The starting design is a 75-residue, three-helix minibinder set against a SEC-C domain-containing protein from Eubacteriales. All structures and binding effects here are computed, not measured.

Target: MSYYQDWTIKSENVENEQLYRAYVQRYYDLEKAAYDKILSEYPNNKELLVGTAKEMADKFGFPYSEMEVFVGFLDGIKNSLNNTLVVDEIVDDTPIELDIDYKKLYLNMLDAKADWLYKLSSWNQVFDQETMDSLKQEFRQSNMAHSDKVGRNDPCPCGSGKKYKKCCINK

Starting binder: QRREEERRRRRRETFEALLEAFAERLRENGVSEEAIEEFLSELRPYHNRKGQNGFAYAIYANQKLEEFLEAFKAQ

Here is the predicted structure of the unmutated complex.
């Protein structure tokens, strides 16, 4: 069973609510610590972000017994990278590079409502306050005028029958 | 892409199962069906998020359940 298959089984098994919530808390602790390390060491984190899966998990603080949690973390960050990461077939010796787009990472944390991540004080190592305010403004404007289900040419969610770009996008 | 659609479907099913488990937990704590539905209705839109933050949906839902139960028991 691959790490990704193991992660899928454990992260999707809600049959025992107490065990599931404990697993969620464990992921929260490991993920938060990993992001805090990455951000705190910026811009000098390049060596941290390249290596085999096993080496990288160790550097990020994931115990070897929880490699499936590390692969879950990779699944979570993959859409914030400039490079492509395929998590399905990761094994210990799989070479990994995390070419992080930090603006996209911050915006994705806002979109996920992950305040335990986007409020990390270590973000100040990456962005000055002006940049962070601009990103928050960008997110708020996009969220007010856009949802994942509404494109510019999609029917407007207000029910008018007009395209979104010709109705509500310009408020 | 068929693999990403399958992952999104499974994540949605997991989230719905989690919400059902939360509804049962709230009933055990004496929360009315009306209040349970209001709580769940605030969480349901979350699974439509585009971002793939792995397990963020479960963490967020857990935090909201804990907040709700603390507020309910304090009244």

Helix 1 makes salt bridges, including Arg10 to target Glu12 and Arg25 to target Glu17. In helix 2, Tyr46 and Arg49 hydrogen-bond to the target backbone at Ala112 and Asp111. Phe55, in the following loop, sits among target Trp7, Ser11, Tyr20, Tyr23, Val24 and Tyr27, while Ile59 of helix 3 meets target Val24, Tyr27, Tyr28 and Trp116. This design is our first reference, the best so far, on which substitutions are made and against which they are judged.

## Variant 1

The predicted effect of valine in place of Arg10, glycine for Arg11, proline for Leu18 and histidine for Arg25 is that binding gets much weaker. The salt bridge to target Glu12 disappears, and that to target Glu17 becomes a hydrogen bond. Glycine and proline may also destabilize helix 1.

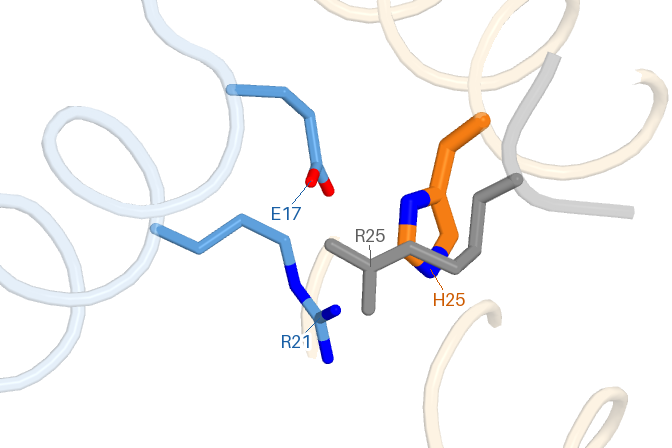
Histidine replacing Arg25 near target Glu17 and Arg21, with old side chains gray, new ones orange and target residues blue. The close-ups each come from a single predicted structure, whose polar contacts are dashed; the text goes by what most predictions agree on, which may be fewer bonds.

## Variant 2

With phenylalanine in place of Leu18, lysine for Arg49, phenylalanine for Asn53 and proline for Ala56, the predicted verdict is severe impairment. No reliable placement emerges, so contacts cannot explain it. Ala56 lies against target Trp116 in the reference, and proline might distort that end of helix 3.

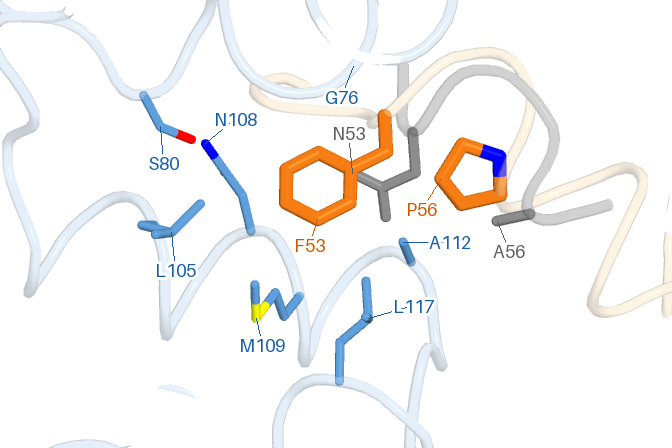
Phenylalanine replacing Asn53 and proline replacing Ala56, near target Asn108, Met109 and Ala112.

## Variant 3

Phenylalanine in place of Ala21, with valine for Asn62, is about neutral for predicted affinity. The ring adds target Val14 to the existing Glu17 contact, while valine gives up a hydrogen bond to target Arg21. Gain and loss may cancel, and neither substitution is kept.

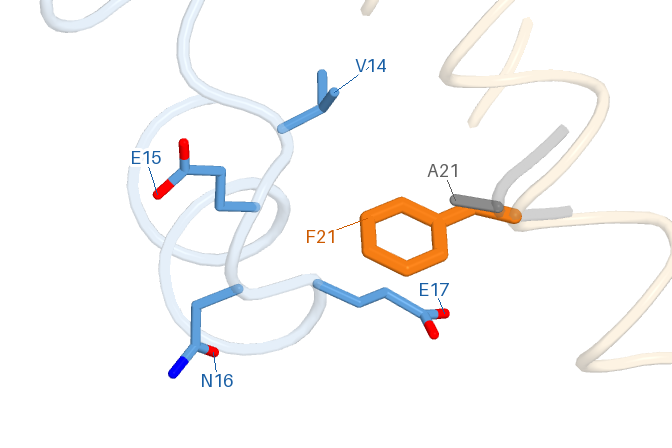
Phenylalanine replacing Ala21, beside target Val14 through Glu17.

## Variant 4

Proline in place of Glu4, methionine for Arg49, lysine for Phe55 and tyrosine for Leu65 greatly weaken modelled binding. The binder shifts, losing salt bridges to target Lys78 and Asp111. Lys55 retains only target Trp7 and Tyr27, and its charge probably suits this aromatic pocket poorly.

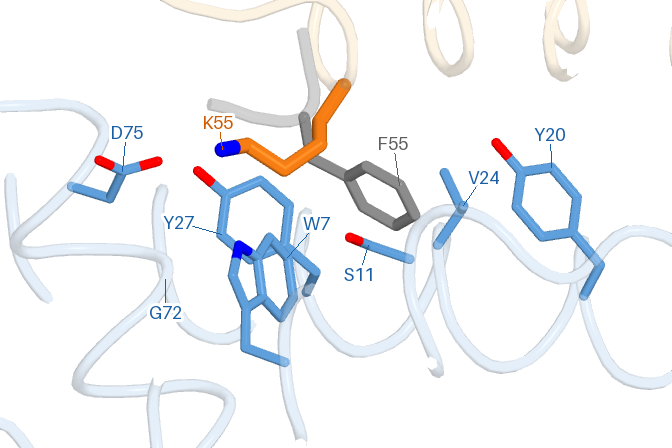
Lysine replacing Phe55, among target Trp7, Tyr20, Val24 and Tyr27.

## Variant 5

The binder takes leucine in place of both Ala58 and Glu66, and a large predicted impairment follows. Alanine fits against target Tyr20 and Val24, yet the larger leucine makes only glancing contacts, suggesting limited room. Leu66 cannot keep the salt bridge to target Arg21, and binder Tyr46 loses target Ala112.

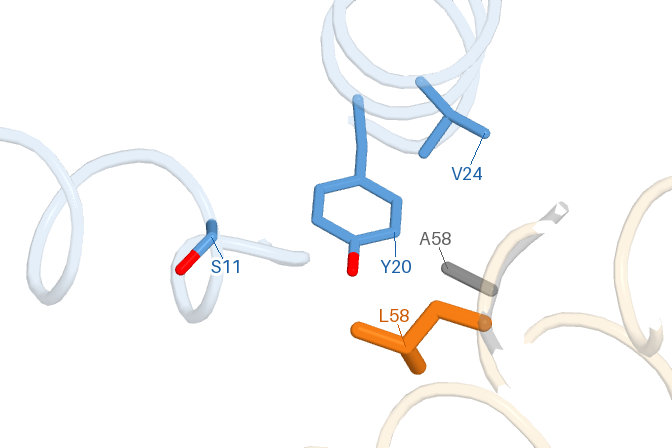
Leucine replacing Ala58, near target Ser11, Tyr20 and Val24.

## Variant 6

Serine in place of Arg25, proline for Arg49, serine for Ala56 and arginine for Ile59 are predicted to make binding far weaker. Salt bridges to target Glu17 and Asp111 vanish, and the binder moves. Arg59 keeps target Tyr28 and Trp116 but leaves Val24 and Tyr27, plausibly because this greasy patch disfavors a long, charged side chain.

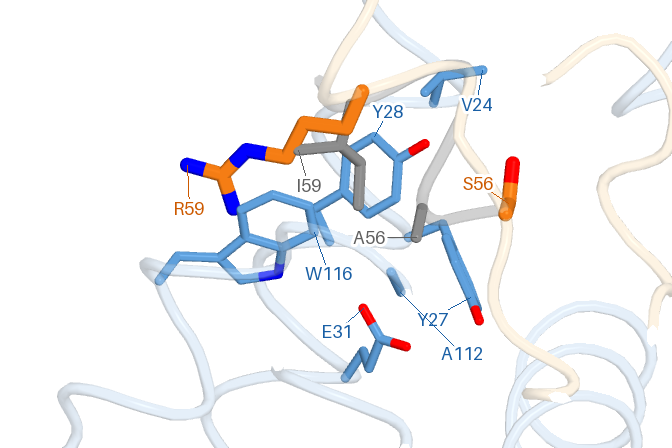
Arginine replacing Ile59 and serine replacing Ala56, near target Tyr27, Tyr28 and Trp116.

## Variant 7

If we put alanine in place of Arg10, methionine for Phe22, aspartate for Asn53 and valine for Leu65, binding is expected to suffer badly. The salt bridge to target Glu12 goes again. Asp53 trades a hydrogen bond to the target's Asn108 backbone for one to its Asn79, but lies near target Asp75, where repulsion is likely.

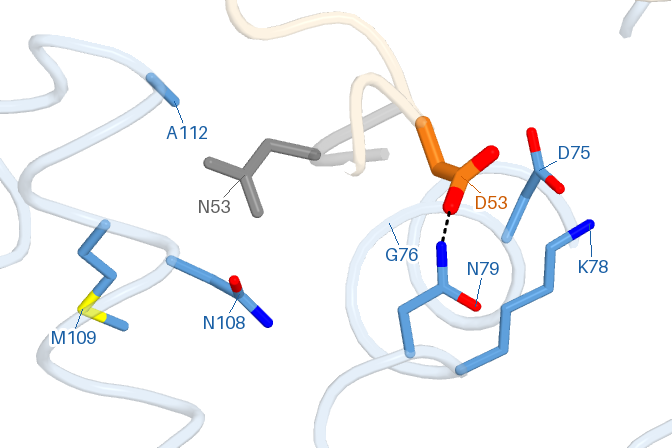
Aspartate replacing Asn53, near target Asp75, Asn79 and Asn108.

## Variant 8

Lysine in place of Arg7, histidine for Arg49, leucine for Asn53 and histidine for Phe55 sharply reduce predicted affinity. Lys7 preserves the salt bridge to target Asp88, but His49 loses target Asp111. His55 hydrogen-bonds to target Ser11 while abandoning Tyr20, Tyr23 and Val24, so the smaller, polar ring seems to underfill the pocket.

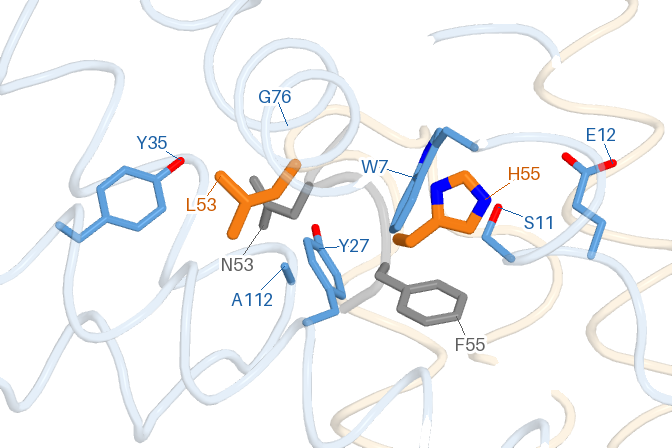
Histidine replacing Phe55 and leucine replacing Asn53, with target Trp7, Ser11, Tyr27 and Ala112.

## Variant 9

Phenylalanine in place of Arg7, with glutamine for Asn62, leaves modelled binding about as it is. Position 7 surrenders its hydrogen bond to target Tyr4 and salt bridge to target Asp88, while Gln62 rests against target Arg21 and Val24. Arg7 may be dispensable, although glutamine could be compensating. The reference stands.

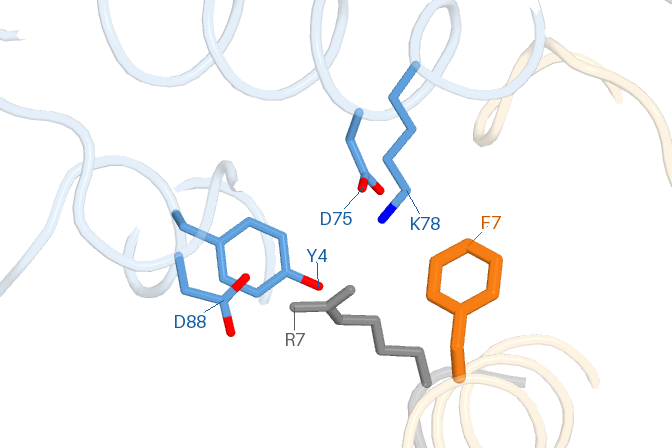
Phenylalanine replacing Arg7, near target Tyr4, Lys78 and Asp88.

## Variant 10

The binder receives alanine in place of Gly54 and aspartate for Asn62, and the computed result is impairment. Asp62 gains a salt bridge to target Arg21, but binder Tyr46 and Arg49 lose their hydrogen bonds to the target backbone. Alanine may restrict a loop that needs glycine's flexibility, though the two effects cannot be separated.

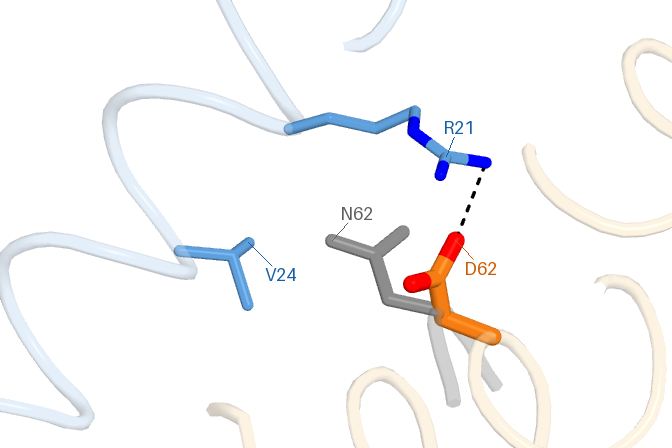
Aspartate replacing Asn62, beside target Arg21 and Val24.

## Variant 11

Lysine in place of Arg7 and tyrosine for Phe55 are expected to make binding much weaker. Lys7 pairs with target Asp75 instead of Asp88. Tyr55 keeps most pocket contacts and hydrogen-bonds to target Ser11, yet binder Tyr46 and Asn53 leave target Ala112. Accommodating the hydroxyl may disturb the fit, but the contacts do not fully explain so large a loss.

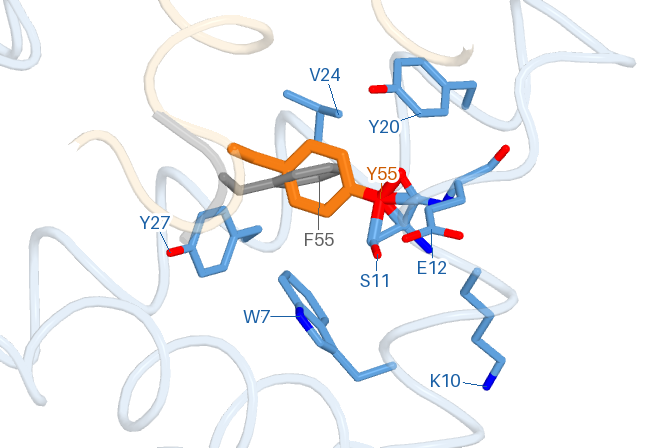
Tyrosine replacing Phe55, among target Trp7, Ser11, Tyr20 and Tyr27.

## Variant 12

With lysine in place of Ala17, phenylalanine for Ala21, histidine for Lys50 and valine for Ile59, the predicted verdict is improvement. Lys17 and Phe21 both reach target Val14. Where Lys50 only grazed target Asp111, His50 hydrogen-bonds to its backbone and also contacts Ala112. Val59 retains target Tyr27, Tyr28 and Trp116. Better packing at both sites may outweigh lost contacts with target Tyr4 and Lys78. All four substitutions enter the new reference, none individually credited.

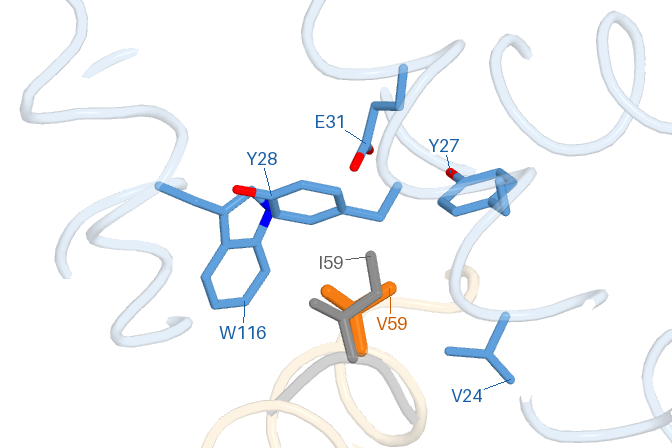
Valine replacing Ile59, near target Val24, Tyr27, Tyr28 and Trp116.

## Variant 13

Phenylalanine in place of Arg10, with leucine for Tyr57, greatly reduces computed affinity. Phe10 still touches target Glu12 but cannot pair with its charge, a loss shared by every replacement here. Leu57, like the tyrosine, makes little contact. The binder shifts, and its Tyr46 and His50 lose their hydrogen bonds to the target backbone.

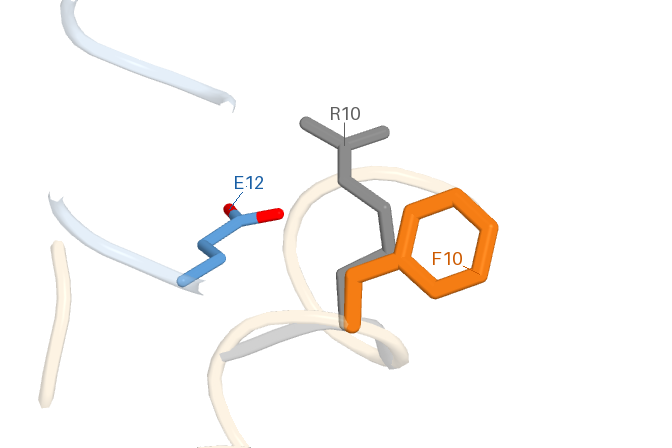
Phenylalanine replacing Arg10 near target Glu12, with the old binder superimposed on the new pose.

## Variant 14

Lysine in place of Thr14, valine for Lys17, tyrosine for Val59 and tryptophan for Tyr60 strongly weaken predicted binding. The complex is too uncertain to read contacts from. Positions 59 and 60 already lie against target Trp116, so enlarging both could cause crowding.

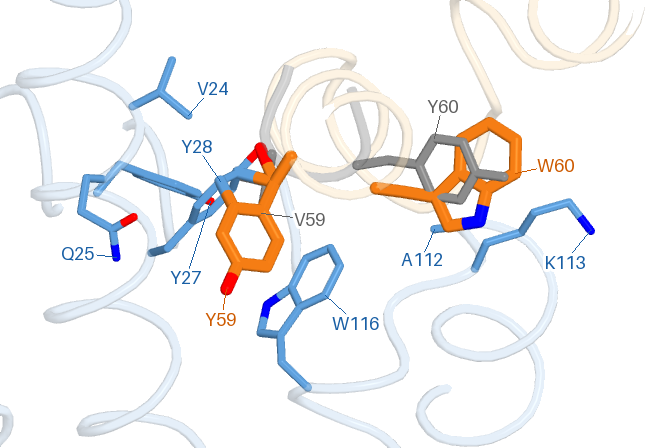
Tyrosine replacing Val59 and tryptophan replacing Tyr60, near target Tyr28, Lys113 and Trp116.

## Variant 15

The binder is given isoleucine in place of Thr14 and arginine for Asn62, and impairment is the expected consequence. Ile14 keeps target Glu12 but loses Tyr20. Arg62 leaves target Arg21 and Val24 to hydrogen-bond with Gln25, and the binder shifts, perhaps because the two arginines repel.

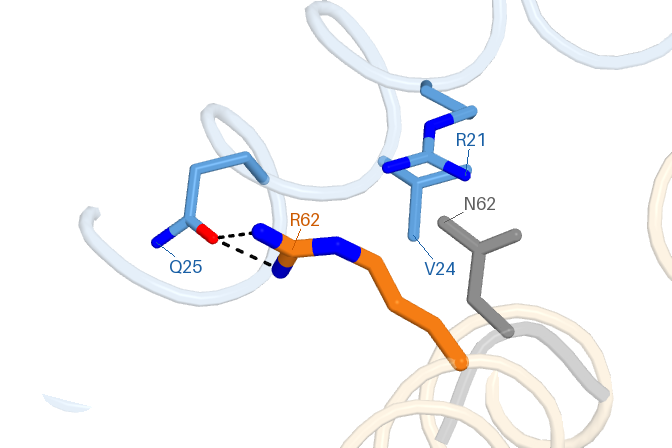
Arginine replacing Asn62, near target Arg21, Val24 and Gln25.

## Variant 16

The predicted effect of tryptophan in place of Tyr57 and valine for Asn62 is that binding gets stronger. Val62 keeps the contact with target Val24, a good nonpolar match, but drops the hydrogen bond to target Arg21. Trp57 only brushes target Tyr20, and binder Phe21 gains target Glu15. These modest changes do not clearly explain the gain, and Val62 also appeared in the neutral variant 3. Both substitutions are kept.

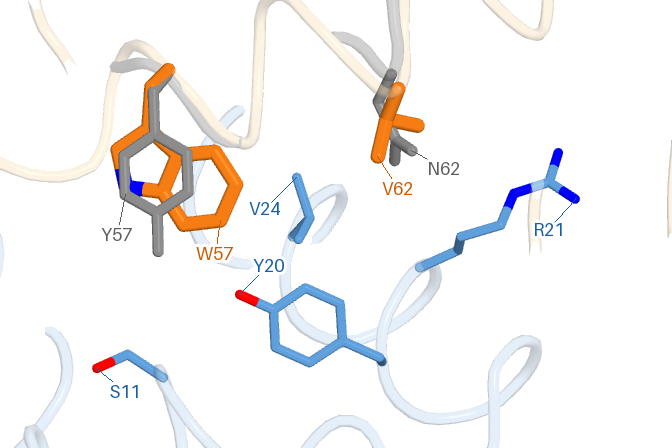
Valine replacing Asn62 and tryptophan replacing Tyr57, near target Tyr20, Arg21 and Val24.

## What the target wants

Variant 16 is the best overall, with a confidently modelled interface and better predicted binding than the start. It carries Lys17, Phe21, His50, Trp57, Val59 and Val62.

Final binder: QRREEERRRRRRETFEKLLEFFAERLRENGVSEEAIEEFLSELRPYHNRHGQNGFAWAVYAVQKLEEFLEAFKAQ

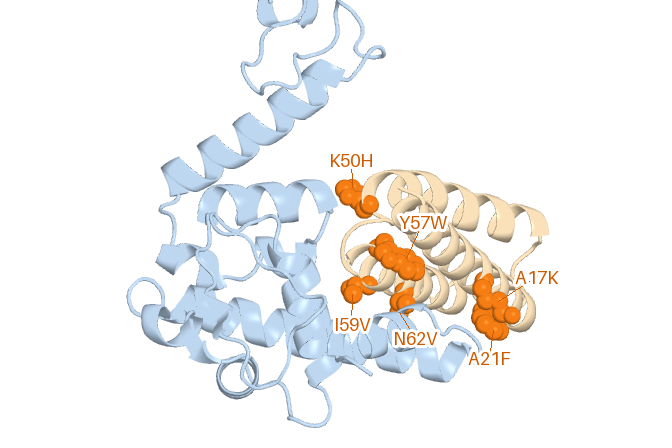
The final complex, with the target pale blue, the binder pale orange and side chains differing from the start as orange spheres.

Since substitutions always came in groups, preferences at single positions are inferences. The predictions favor a nonpolar core: binder Phe55 in the pocket around target Trp7, Tyr20 and Tyr27, a small residue at 58, a compact branched one at 59 against target Tyr28 and Trp116, and an uncharged one at 62 beside target Val24.

Around that core, they favor binder Arg10, Arg25, Arg49 and Glu66 paired with target Glu12, Glu17, Asp111 and Arg21, respectively. Phe21 suits the target's Val14 loop, while Tyr46 and His50 hold the target backbone at Ala112 and Asp111.

They disfavor polar groups at binder position 55, charge at 59 or 62, extra bulk at 58 to 60, changes to Asn53 or Gly54, and helical prolines. A new hydrogen bond or salt bridge is no guarantee of predicted gain, especially when Tyr46 loses its hold on the target.